Antibody substitutions at the interface with RaiA

The target is the ribosome-associated translation inhibitor RaiA from Chitinophagaceae: MKVNLKCLRFSPKEHLKEFVTEKVSKLERFDDKIISAEVTLSIQDGKHVDNKACDIRLVVPGNDLIVKKAATSFEAAILDNVETLQNLLNRKREKAVH

The starting antibody Fv, numbered sequentially along each chain: VH: EVQLVQSGAEVKKPGSSVKVSCKASGYISSSSDMNWVRQAPGQGLEWMGEITPIVGRPFYAQKFQGRVTITADKSTSTAYMELSSLRSEDTAVYYCAREMRLSSKGWVLLYWGQGTTVTVSS VL: DIQMTQSPSSLSASVGDRVTITCRISENVGKGLAWYQQKPGKAPKLLIYAASNLADGVPSRFSGSGSGTDFTLTISSLQPEDFATYYCQHSYGRPFTFGQGTKLEIK

Here is the predicted structure of the unmutated complex.
Amino acid sequence: MKVNLKCLRFSPKEHLKEFVTEKVSKLERFDDKIISAEVTLSIQDGKHVDNKACDIRLVVPGNDLIVKKAATSFEAAILDNVETLQNLLNRKREKAVH
Amino acid sequence: EVQLVQSGAEVKKPGSSVKVSCKASGYISSSSDMNWVRQAPGQGLEWMGEITPIVGRPFYAQKFQGRVTITADKSTSTAYMELSSLRSEDTAVYYCAREMRLSSKGWVLLYWGQGTTVTVSS
Amino acid sequence: DIQMTQSPSSLSASVGDRVTITCRISENVGKGLAWYQQKPGKAPKLLIYAASNLADGVPSRFSGSGSGTDFTLTISSLQPEDFATYYCQHSYGRPFTFGQGTKLEIK
């Protein structure tokens, strides 16, 4: 699947780009029909330590899956979103069996 | 070259805990997960859980939930697996293994430690 | 959980024989299956990934085939060093699941 990364008002280091690509690509283990993932990283306004935001739009046949999370690091926010998407993909597969 | 070196064999009594270490050397991507797999004598391979070392976030097989703790120390490139409330059935060789993506459908455990024998006996 | 069954559980064969080992999976995993070789006292070693791709350093006498629910590992001409236990493993979802293993003994 294609992984598109957009970072709002900052430039990501190479290891963050690698982390995004590898962790989001891991969703291929949970669904064969994923077309692409649109990942947006931003730093939320304010002084909260949990201001590293990750939004993922997973393009699949049918309705796209959209998840959003903020955390103390981008890597944590990305991993949280990937885990949520894994659960959603499993639930979608279980319903399709019906 | 990537190498995974595990701590030495241990003999434990029932009810105690064991903590096995796995030190990585060579280049390993910070996004690569460390996995733990065990093998009881004469039995097959059993996945126990994984950790994303840069985040320190583990995920456990349901069978081991509540007894296993997987951690990582990024500064020493070392992962740990601790198994508590040991029983004789926990006698096994414990492996660490690094997950790698070789292709879109080729998610594999490519690099393995040498294994740590844990014996639980009275 | 996805169930995996290897066949046979064990077999004996002679050097030079063609050997096939099968792995049947309860759900369609596409090409998401790997094969490992494990010799006594050693960690498993990757042989095949994504159903049919040979891992680096693995002899060409090993091959894999299949997709969906039925997969096969083939050794075209058995060598003495191929005495081992073979495991299939799917990477579809969690947990990682291994087949129960196939013990290959050389006559």
């Amino acid at each position: 699947m294609k992984v598109n990364l957009k970072c709002l008002r900052f430039s990501p280091k190479e290891h963050l780009k690698e982390f995004v690509t590898e962790k989001v690509s891991k969703l291929e283990r949970f669904d064969d029909k994923i077309i692409s993932a649109e990942v947006t990283l931003s730093i939320q306004d304010g002084k909260h330590v949990d201001n590293k935001a990750c939004d993922i739009r997973l393009v699949v046949p049918g309705n796209d899956l959209i998840v959003k999370k903020a955390a103390t690091s981008f890597e944590a926010a990305i991993l949280d979103n990937v885990e949520t998407l894994q659960n959603l993909l499993n639930r979608k597969r279980e319903k399709a069996v019906h | 070259e990537v190498q995974l070196v595990q701590s030495g064999a241990e003999v434990k009594k029932p009810g105690s805990s064991v903590k096995v270490s796995c030190k990585a050397s060579g280049y390993i991507s910070s996004s690569s997960d460390m996995n733990w797999v065990r093998q009881a004598p004469g039995q097959g391979l059993e996945w126990m859980g994984e950790i994303t070392p840069i985040v320190g976030r583990p995920f456990y097989a349901q069978k081991f939930q509540g007894r296993v703790t997987i951690t990582a120390d990024k500064s020493t490139s070392t992962a740990y697996m601790e198994l508590s409330s040991l029983r004789s059935e926990d006698t096994a060789v414990y492996y660490c293994a690094r997950e790698m993506r070789l292709s879109s459908k080729g998610w594999v455990l490519l690099y393995w430690g040498q294994g740590t024998t844990v014996t639980v006996s009275s | 959980d996805i169930q995996m069954t290897q066949s046979p559980s064990s077999l004996s064969a002679s050097v030079g024989d063609r050997v096939t080992i099968t792995c049947r999976i309860s759900e369609n995993v596409g090409k998401g299956l790997a094969w490992y070789q494990q010799k006594p006292g050693k960690a498993p070693k990757l042989l095949i990934y994504a159903a049919s791709n040979l891992a680096d350093g693995v002899p060409s006498r090993f091959s894999g085939s299949g997709s969906g629910t039925d997969f096969t590992l083939t050794i075209s001409s058995l060598q003495p060093e191929d005495f081992a236990t073979y495991y299939c493993q799917h990477s579809y979802g969690r947990p990682f699941t291994f087949g129960q293993g196939t013990k290959l003994e050389i006559k």

All structures and binding outcomes here come from prediction, and none is measured.

What follows from changing light-chain tyrosine 92 to histidine and arginine 94 to asparagine, in CDR-L3? Tyr92 lies against target residues 29–32 and Arg93, while Arg94 touches target Phe30 near the positive Lys26 and Arg29. Predicted affinity is about the same, so the parent sequence stays. Both new residues hydrogen-bond to target Arg29, and these bonds and reduced repulsion may offset the lost packing.

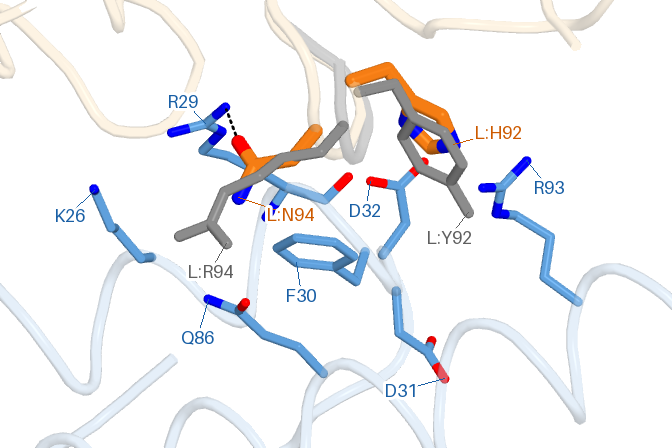
Light-chain tyrosine 92 to histidine and arginine 94 to asparagine near target Arg29 and Phe30, with old side chains gray, new ones orange and target residues blue. Throughout, dashed lines are the polar contacts of just the one model drawn; only those that persist from model to model count as bonds in the text.

How does a candidate fare with heavy-chain aspartate 33 to alanine (CDR-H1) and glutamate 50 to leucine (CDR-H2)? Both acids form salt bridges with target Lys26, and Asp33 also reaches Lys23. It comes out far behind in the prediction, with no reliable binding arrangement. The lysines probably need negative partners.

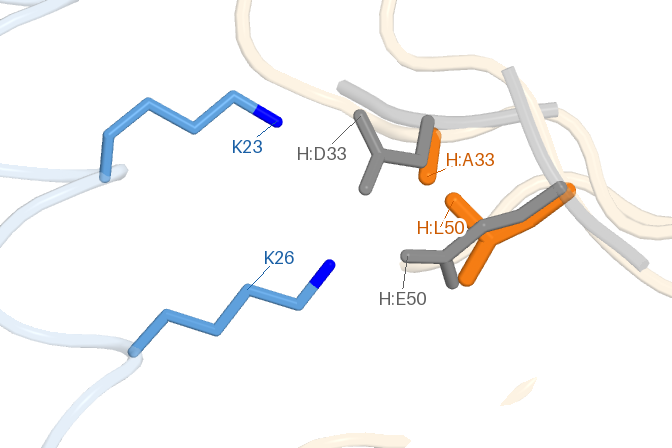
Heavy-chain aspartate 33 to alanine and glutamate 50 to leucine, overlaid on the parent's pose beside target Lys23 and Lys26.

What about heavy-chain threonine 52 to serine, in CDR-H2, where threonine contacts target Phe19 and Leu79 and hydrogen-bonds to Lys23? This is predicted to weaken binding. Serine only grazes these residues, suggesting that threonine's methyl group helps fill the space.

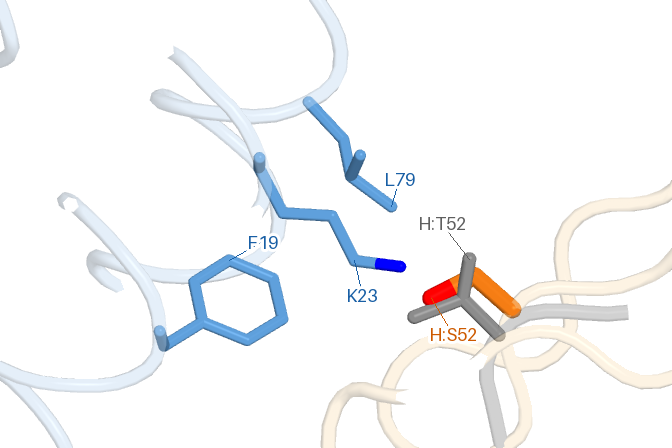
Heavy-chain threonine 52 to serine beside target Phe19, Lys23 and Leu79.

Does heavy-chain serine 31 to alanine, in CDR-H1, matter? The serine touches target Phe19 and hydrogen-bonds to Glu22 and, through its backbone, Lys23. Predicted affinity is higher, and this becomes the parent sequence. Alanine keeps the backbone bond and rests against all three residues, while heavy-chain Tyr27 gains a hydrogen bond to target Glu18. A small nonpolar group seems to suit this spot better than a hydroxyl.

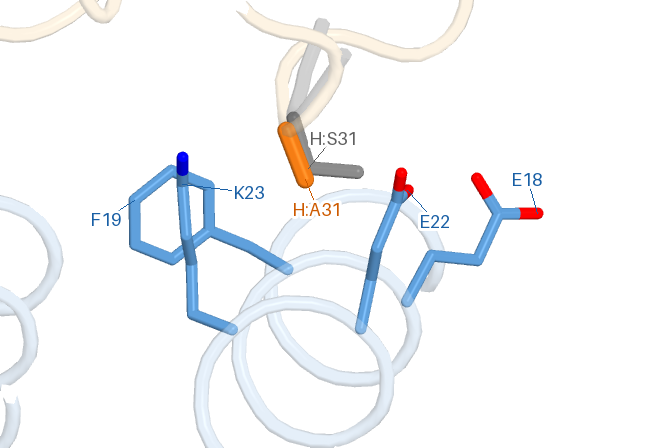
Heavy-chain serine 31 to alanine beside target Phe19, Glu22 and Lys23.

What if heavy-chain alanine 31 to serine accompanies light-chain tyrosine 92 to leucine? Ala31 sits against target Phe19, Glu22 and Lys23, and Tyr92 against Arg29, Phe30 and Arg93. The pair is predicted to diminish binding. Serine regains its bond to target Glu22 but reverses a favorable substitution, and leucine makes little contact, so both may contribute.

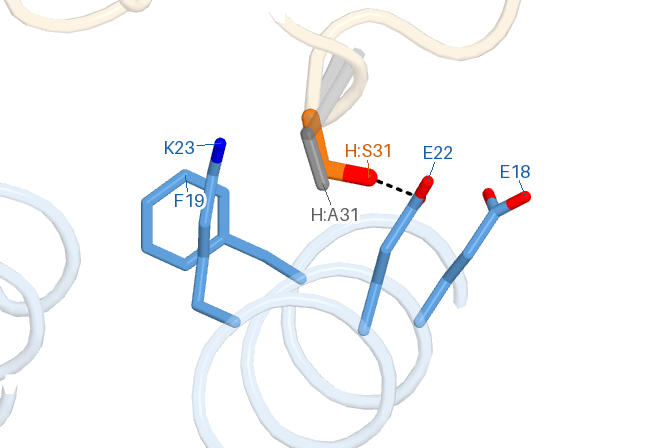
Heavy-chain alanine 31 to serine near target Phe19 and Glu22.

How do heavy-chain aspartate 33 to serine and valine 55 to histidine play out? Asp33 pairs with target Lys23 and Lys26, and Val55, in CDR-H2, nestles against Glu75, Ala76 and Leu79. Predicted affinity is far lower, and no dependable complex emerges. Lost charge pairing or a bulky polar ring at a snug site could be responsible.

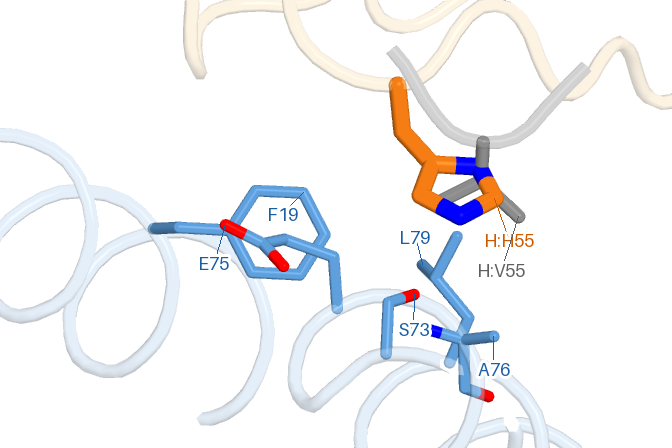
Heavy-chain valine 55 to histidine near target Glu75, Ala76 and Leu79.

What comes of heavy-chain glutamate 99 to glycine (CDR-H3) with light-chain glutamate 27 to arginine (CDR-L1) and tyrosine 92 to histidine? Glu99 bridges to target Lys26 and Arg29, Glu27 to Arg93, and Tyr92 touches Arg29, Phe30 and Arg93. The candidate falls far behind in the prediction, its placement uncertain. Histidine was tolerated earlier, so removing one acid and reversing the other's charge is the likelier cause.

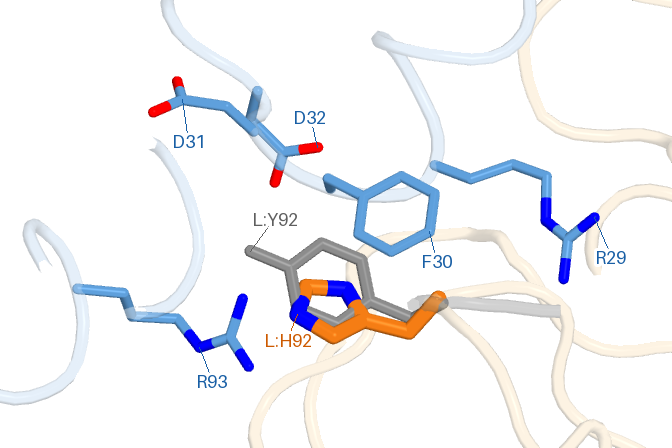
Light-chain tyrosine 92 to histidine, overlaid on the parent's pose near target Arg29, Phe30 and Arg93.

What happens with heavy-chain alanine 31 to serine and threonine 52 to serine, plus light-chain glycine 30 to tyrosine (CDR-L1)? The heavy-chain pair contact target Phe19 and Lys23, and Gly30 skims target Asp32. The combination is predicted to weaken binding greatly. Tyrosine settles against target Asp32, but Ser52 makes scant contact. Each serine is unfavorable alone, so their costs may add up.

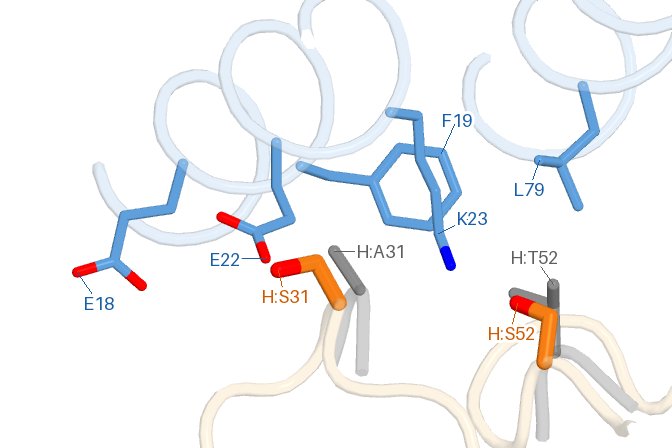
Heavy-chain alanine 31 to serine and threonine 52 to serine around target Phe19 and Lys23.

What about heavy-chain methionine 100 to glutamine (CDR-H3) and light-chain glycine 32 to phenylalanine (CDR-L1), where neither original residue consistently touches the target? The candidate comes out ahead in the prediction, and both substitutions carry forward. Gln100 still makes no lasting contact, whereas the new ring lies against target Glu28 and Arg29. Filling that space plausibly helps, though neither substitution is tested alone.

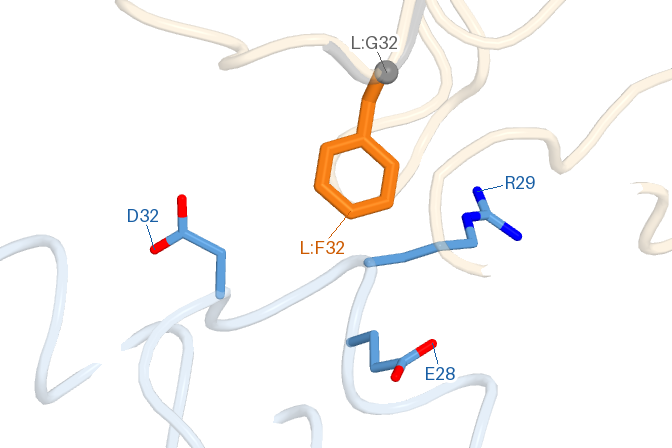
Light-chain glycine 32 to phenylalanine beside target Glu28 and Arg29.

How does heavy-chain alanine 31 to valine fare with light-chain arginine 94 to histidine and phenylalanine 96 to serine (CDR-L3)? Ala31 touches target Phe19 and Glu22, Arg94 touches Phe30 and bonds to Gln86, and Phe96 leans on Arg29. Predicted affinity is lower. Valine additionally reaches target Glu18, but the Gln86 bond and most of position 96's contact disappear, perhaps outweighing that gain.

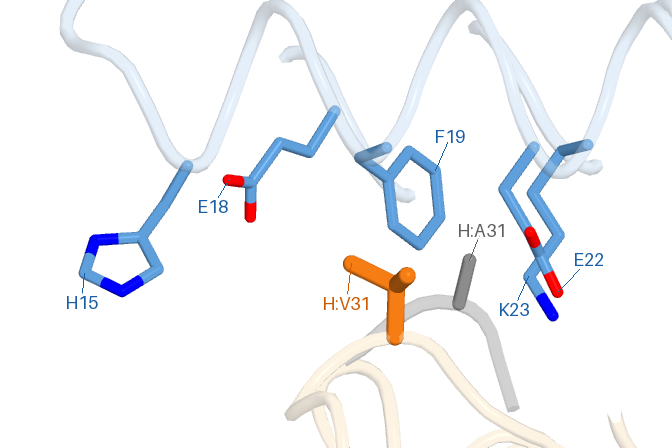
Heavy-chain alanine 31 to valine near target Glu18, Phe19 and Glu22.

What results from heavy-chain threonine 52 to isoleucine and arginine 101 to lysine (CDR-H3), with light-chain tyrosine 92 to arginine? Thr52 bonds to target Lys23, Arg101 pairs with Glu28, and Tyr92 touches Arg29, Phe30 and Arg93. Together they are predicted to diminish binding sharply. Isoleucine keeps only its contact with target Leu79, lysine shifts to Glu22 and Ser25, and the new arginine approaches Arg93. Lost polar partners and repulsion probably combine.

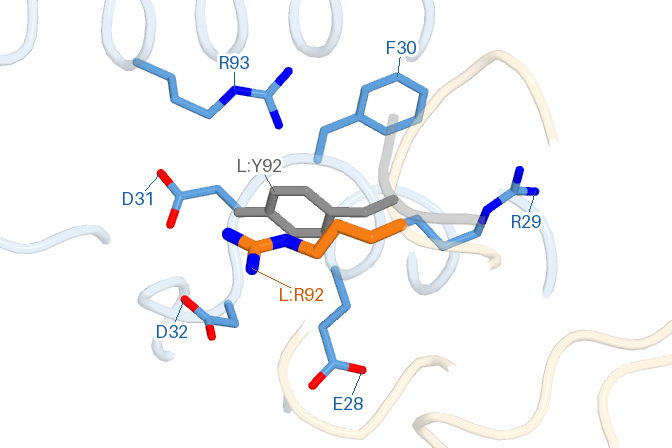
Light-chain tyrosine 92 to arginine near target Arg29 and Arg93.

What if heavy-chain glutamate 50 to methionine and valine 55 to phenylalanine join light-chain phenylalanine 96 to serine? The original residues meet target Lys26, the patch around Ala76, and Arg29, respectively. Predicted affinity is much lower, with no trustworthy pose. A lost salt bridge, crowding and reduced packing are all possible explanations.

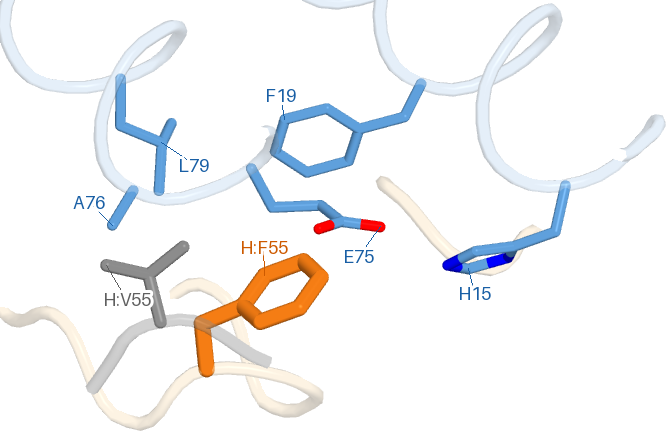
Heavy-chain valine 55 to phenylalanine near target Glu75, Ala76 and Leu79.

What follows from heavy-chain serine 32 to histidine (CDR-H1) with light-chain glycine 30 to serine and proline 95 to serine (CDR-L3)? Ser32 brushes target Glu22, and the others have no consistent contact. The set is predicted to strengthen binding and enters the parent sequence. His32 presses against target Glu22, Ser30 hydrogen-bonds to target Asp32, and the Ser95 backbone bonds to Arg29. These additions at little-used positions may share the credit.

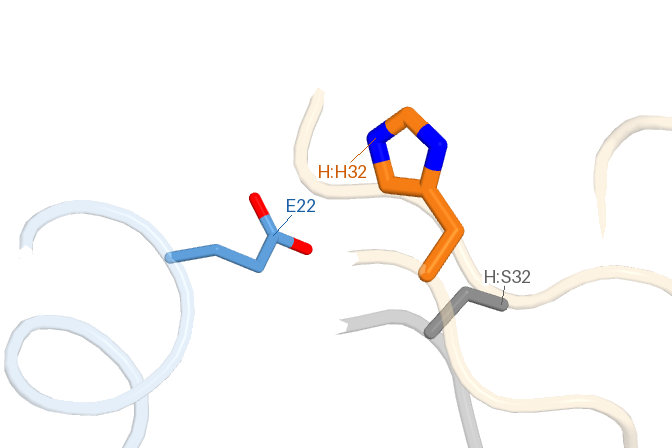
Heavy-chain serine 32 to histidine beside target Glu22.

How does heavy-chain alanine 31 to serine do with light-chain tyrosine 92 to leucine and arginine 94 to leucine? Ala31 touches target Phe19 and Glu22, Tyr92 touches Arg29 and Arg93, and Arg94 now has polar links to Arg29, Glu83 and Gln86. This candidate comes out behind in the prediction. Ser31 keeps similar contacts, Leu92 hardly reaches the target, and Leu94 retains only target Phe30. Leucines seem poorly matched to this polar surface, though serine may also cost something.

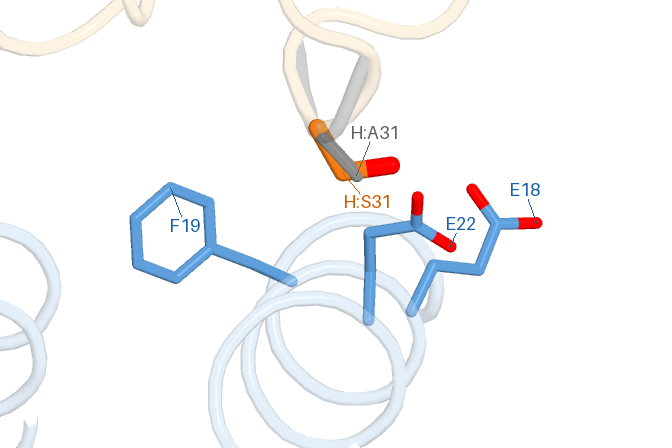
Heavy-chain alanine 31 to serine near target Glu18, Phe19 and Glu22.

What about heavy-chain serine 104 to threonine (CDR-H3) with light-chain tyrosine 92 to threonine and glycine 93 to serine (CDR-L3)? Ser104 grazes target Glu28, Tyr92 touches Arg29 and Arg93, and the Gly93 backbone bonds to Arg29. The trio is predicted to weaken binding. Thr104 remains peripheral, Thr92 trades packing for a backbone bond to target Arg93, and Ser93 loses the bond to Arg29's backbone. The loop may fit less closely.

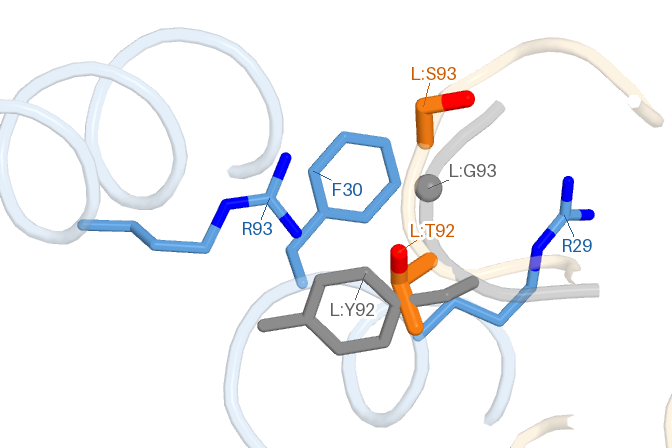
Light-chain tyrosine 92 to threonine and glycine 93 to serine near target Arg29 and Arg93.

Does light-chain phenylalanine 96 to leucine matter, given that the ring rests on target Arg29? The prediction is essentially level, and the parent sequence is kept. Leucine makes only faint contact, so the ring appears dispensable.

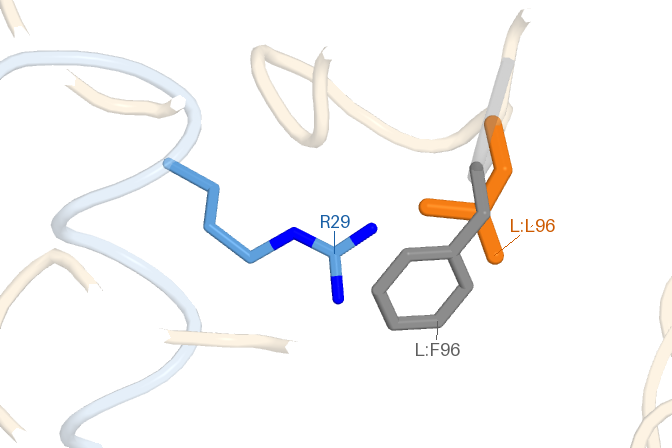
Light-chain phenylalanine 96 to leucine beside target Arg29.

What comes of heavy-chain tyrosine 27 to aspartate (CDR-H1) with light-chain serine 30 to glycine and phenylalanine 32 to leucine? Tyr27 bonds to target Glu18, Ser30 to target Asp32, and Phe32 covers Glu28 and Arg29. Predicted affinity hardly moves, leaving the parent sequence in place. Both bonds vanish and leucine touches only Arg29, but light-chain Tyr92 and Arg94 gain contacts with target Arg93 and Gln86, possibly compensating.

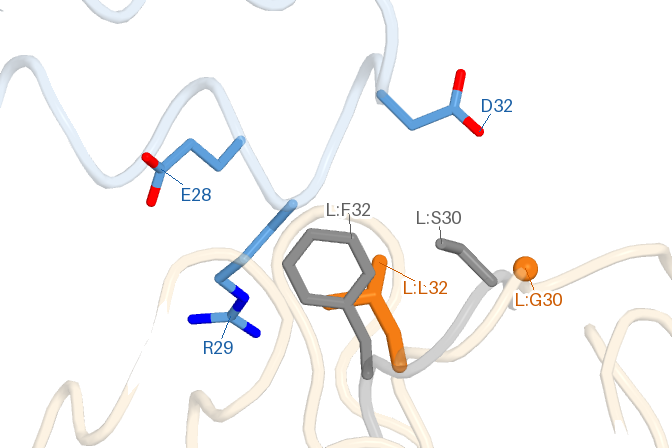
Light-chain phenylalanine 32 to leucine and serine 30 to glycine near target Glu28, Arg29 and Asp32.

What happens with heavy-chain threonine 52 to aspartate and tryptophan 107 to aspartate (CDR-H3), plus light-chain phenylalanine 32 to arginine? Thr52 touches target Phe19 and Leu79, Trp107 spans the helix from Glu22 to Arg29, and Phe32 covers Glu28 and Arg29. The substitutions are predicted to boost binding, and all are kept. Asp52 preserves the packing and forms a salt bridge with target Lys23, while Arg32 pairs with target Asp32 and bonds to Glu28's backbone. Asp107 touches only target Arg29, and heavy-chain Glu50 loses its bridge to Lys26. Better charge matching may outweigh these losses, though no substitution is isolated.

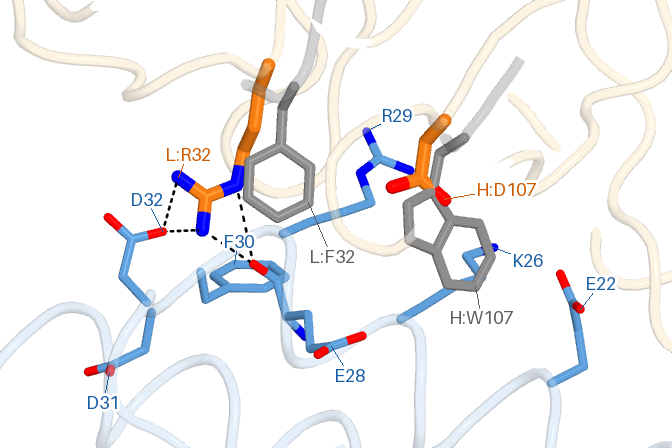
Heavy-chain tryptophan 107 to aspartate and light-chain phenylalanine 32 to arginine near target Glu28, Arg29 and Asp32.

This candidate is the best overall, far ahead of the starting antibody in the prediction: VH: EVQLVQSGAEVKKPGSSVKVSCKASGYISSAHDMNWVRQAPGQGLEWMGEIDPIVGRPFYAQKFQGRVTITADKSTSTAYMELSSLRSEDTAVYYCAREQRLSSKGDVLLYWGQGTTVTVSS VL: DIQMTQSPSSLSASVGDRVTITCRISENVSKRLAWYQQKPGKAPKLLIYAASNLADGVPSRFSGSGSGTDFTLTISSLQPEDFATYYCQHSYGRSFTFGQGTKLEIK

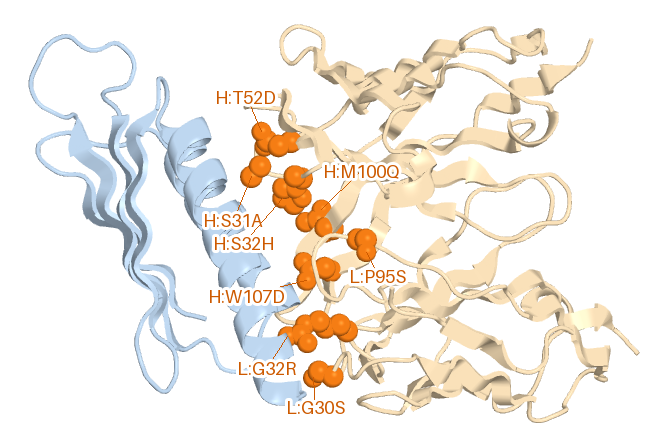
The final complex, with the target pale blue, the binder pale orange and side chains that differ from the start as orange spheres.

Against this target, the predictions favor matched charges. Target Lys23, Lys26 and Arg29 are met by acids at heavy-chain 33, 52 and 99, and target Arg93 by light-chain Glu27. Target Glu28, Asp32 and Asp80 face positive side chains at heavy-chain 101, 105 and 57 and light-chain 32.

Around target Phe19 and Leu79, the predictions favor compact packing from heavy-chain Ala31, Ile54 and Val55. In the light chain, they favor keeping Gly93 for its backbone bonds to target Arg29, a ring at 92 and a polar residue at 94, while 96 tolerates leucine.

They disfavor serine at heavy-chain 31 or 52. Candidates that remove the acids at heavy-chain 33, 50 or 99, or enlarge heavy-chain 55, are predicted to fare very poorly, although each also carries other substitutions.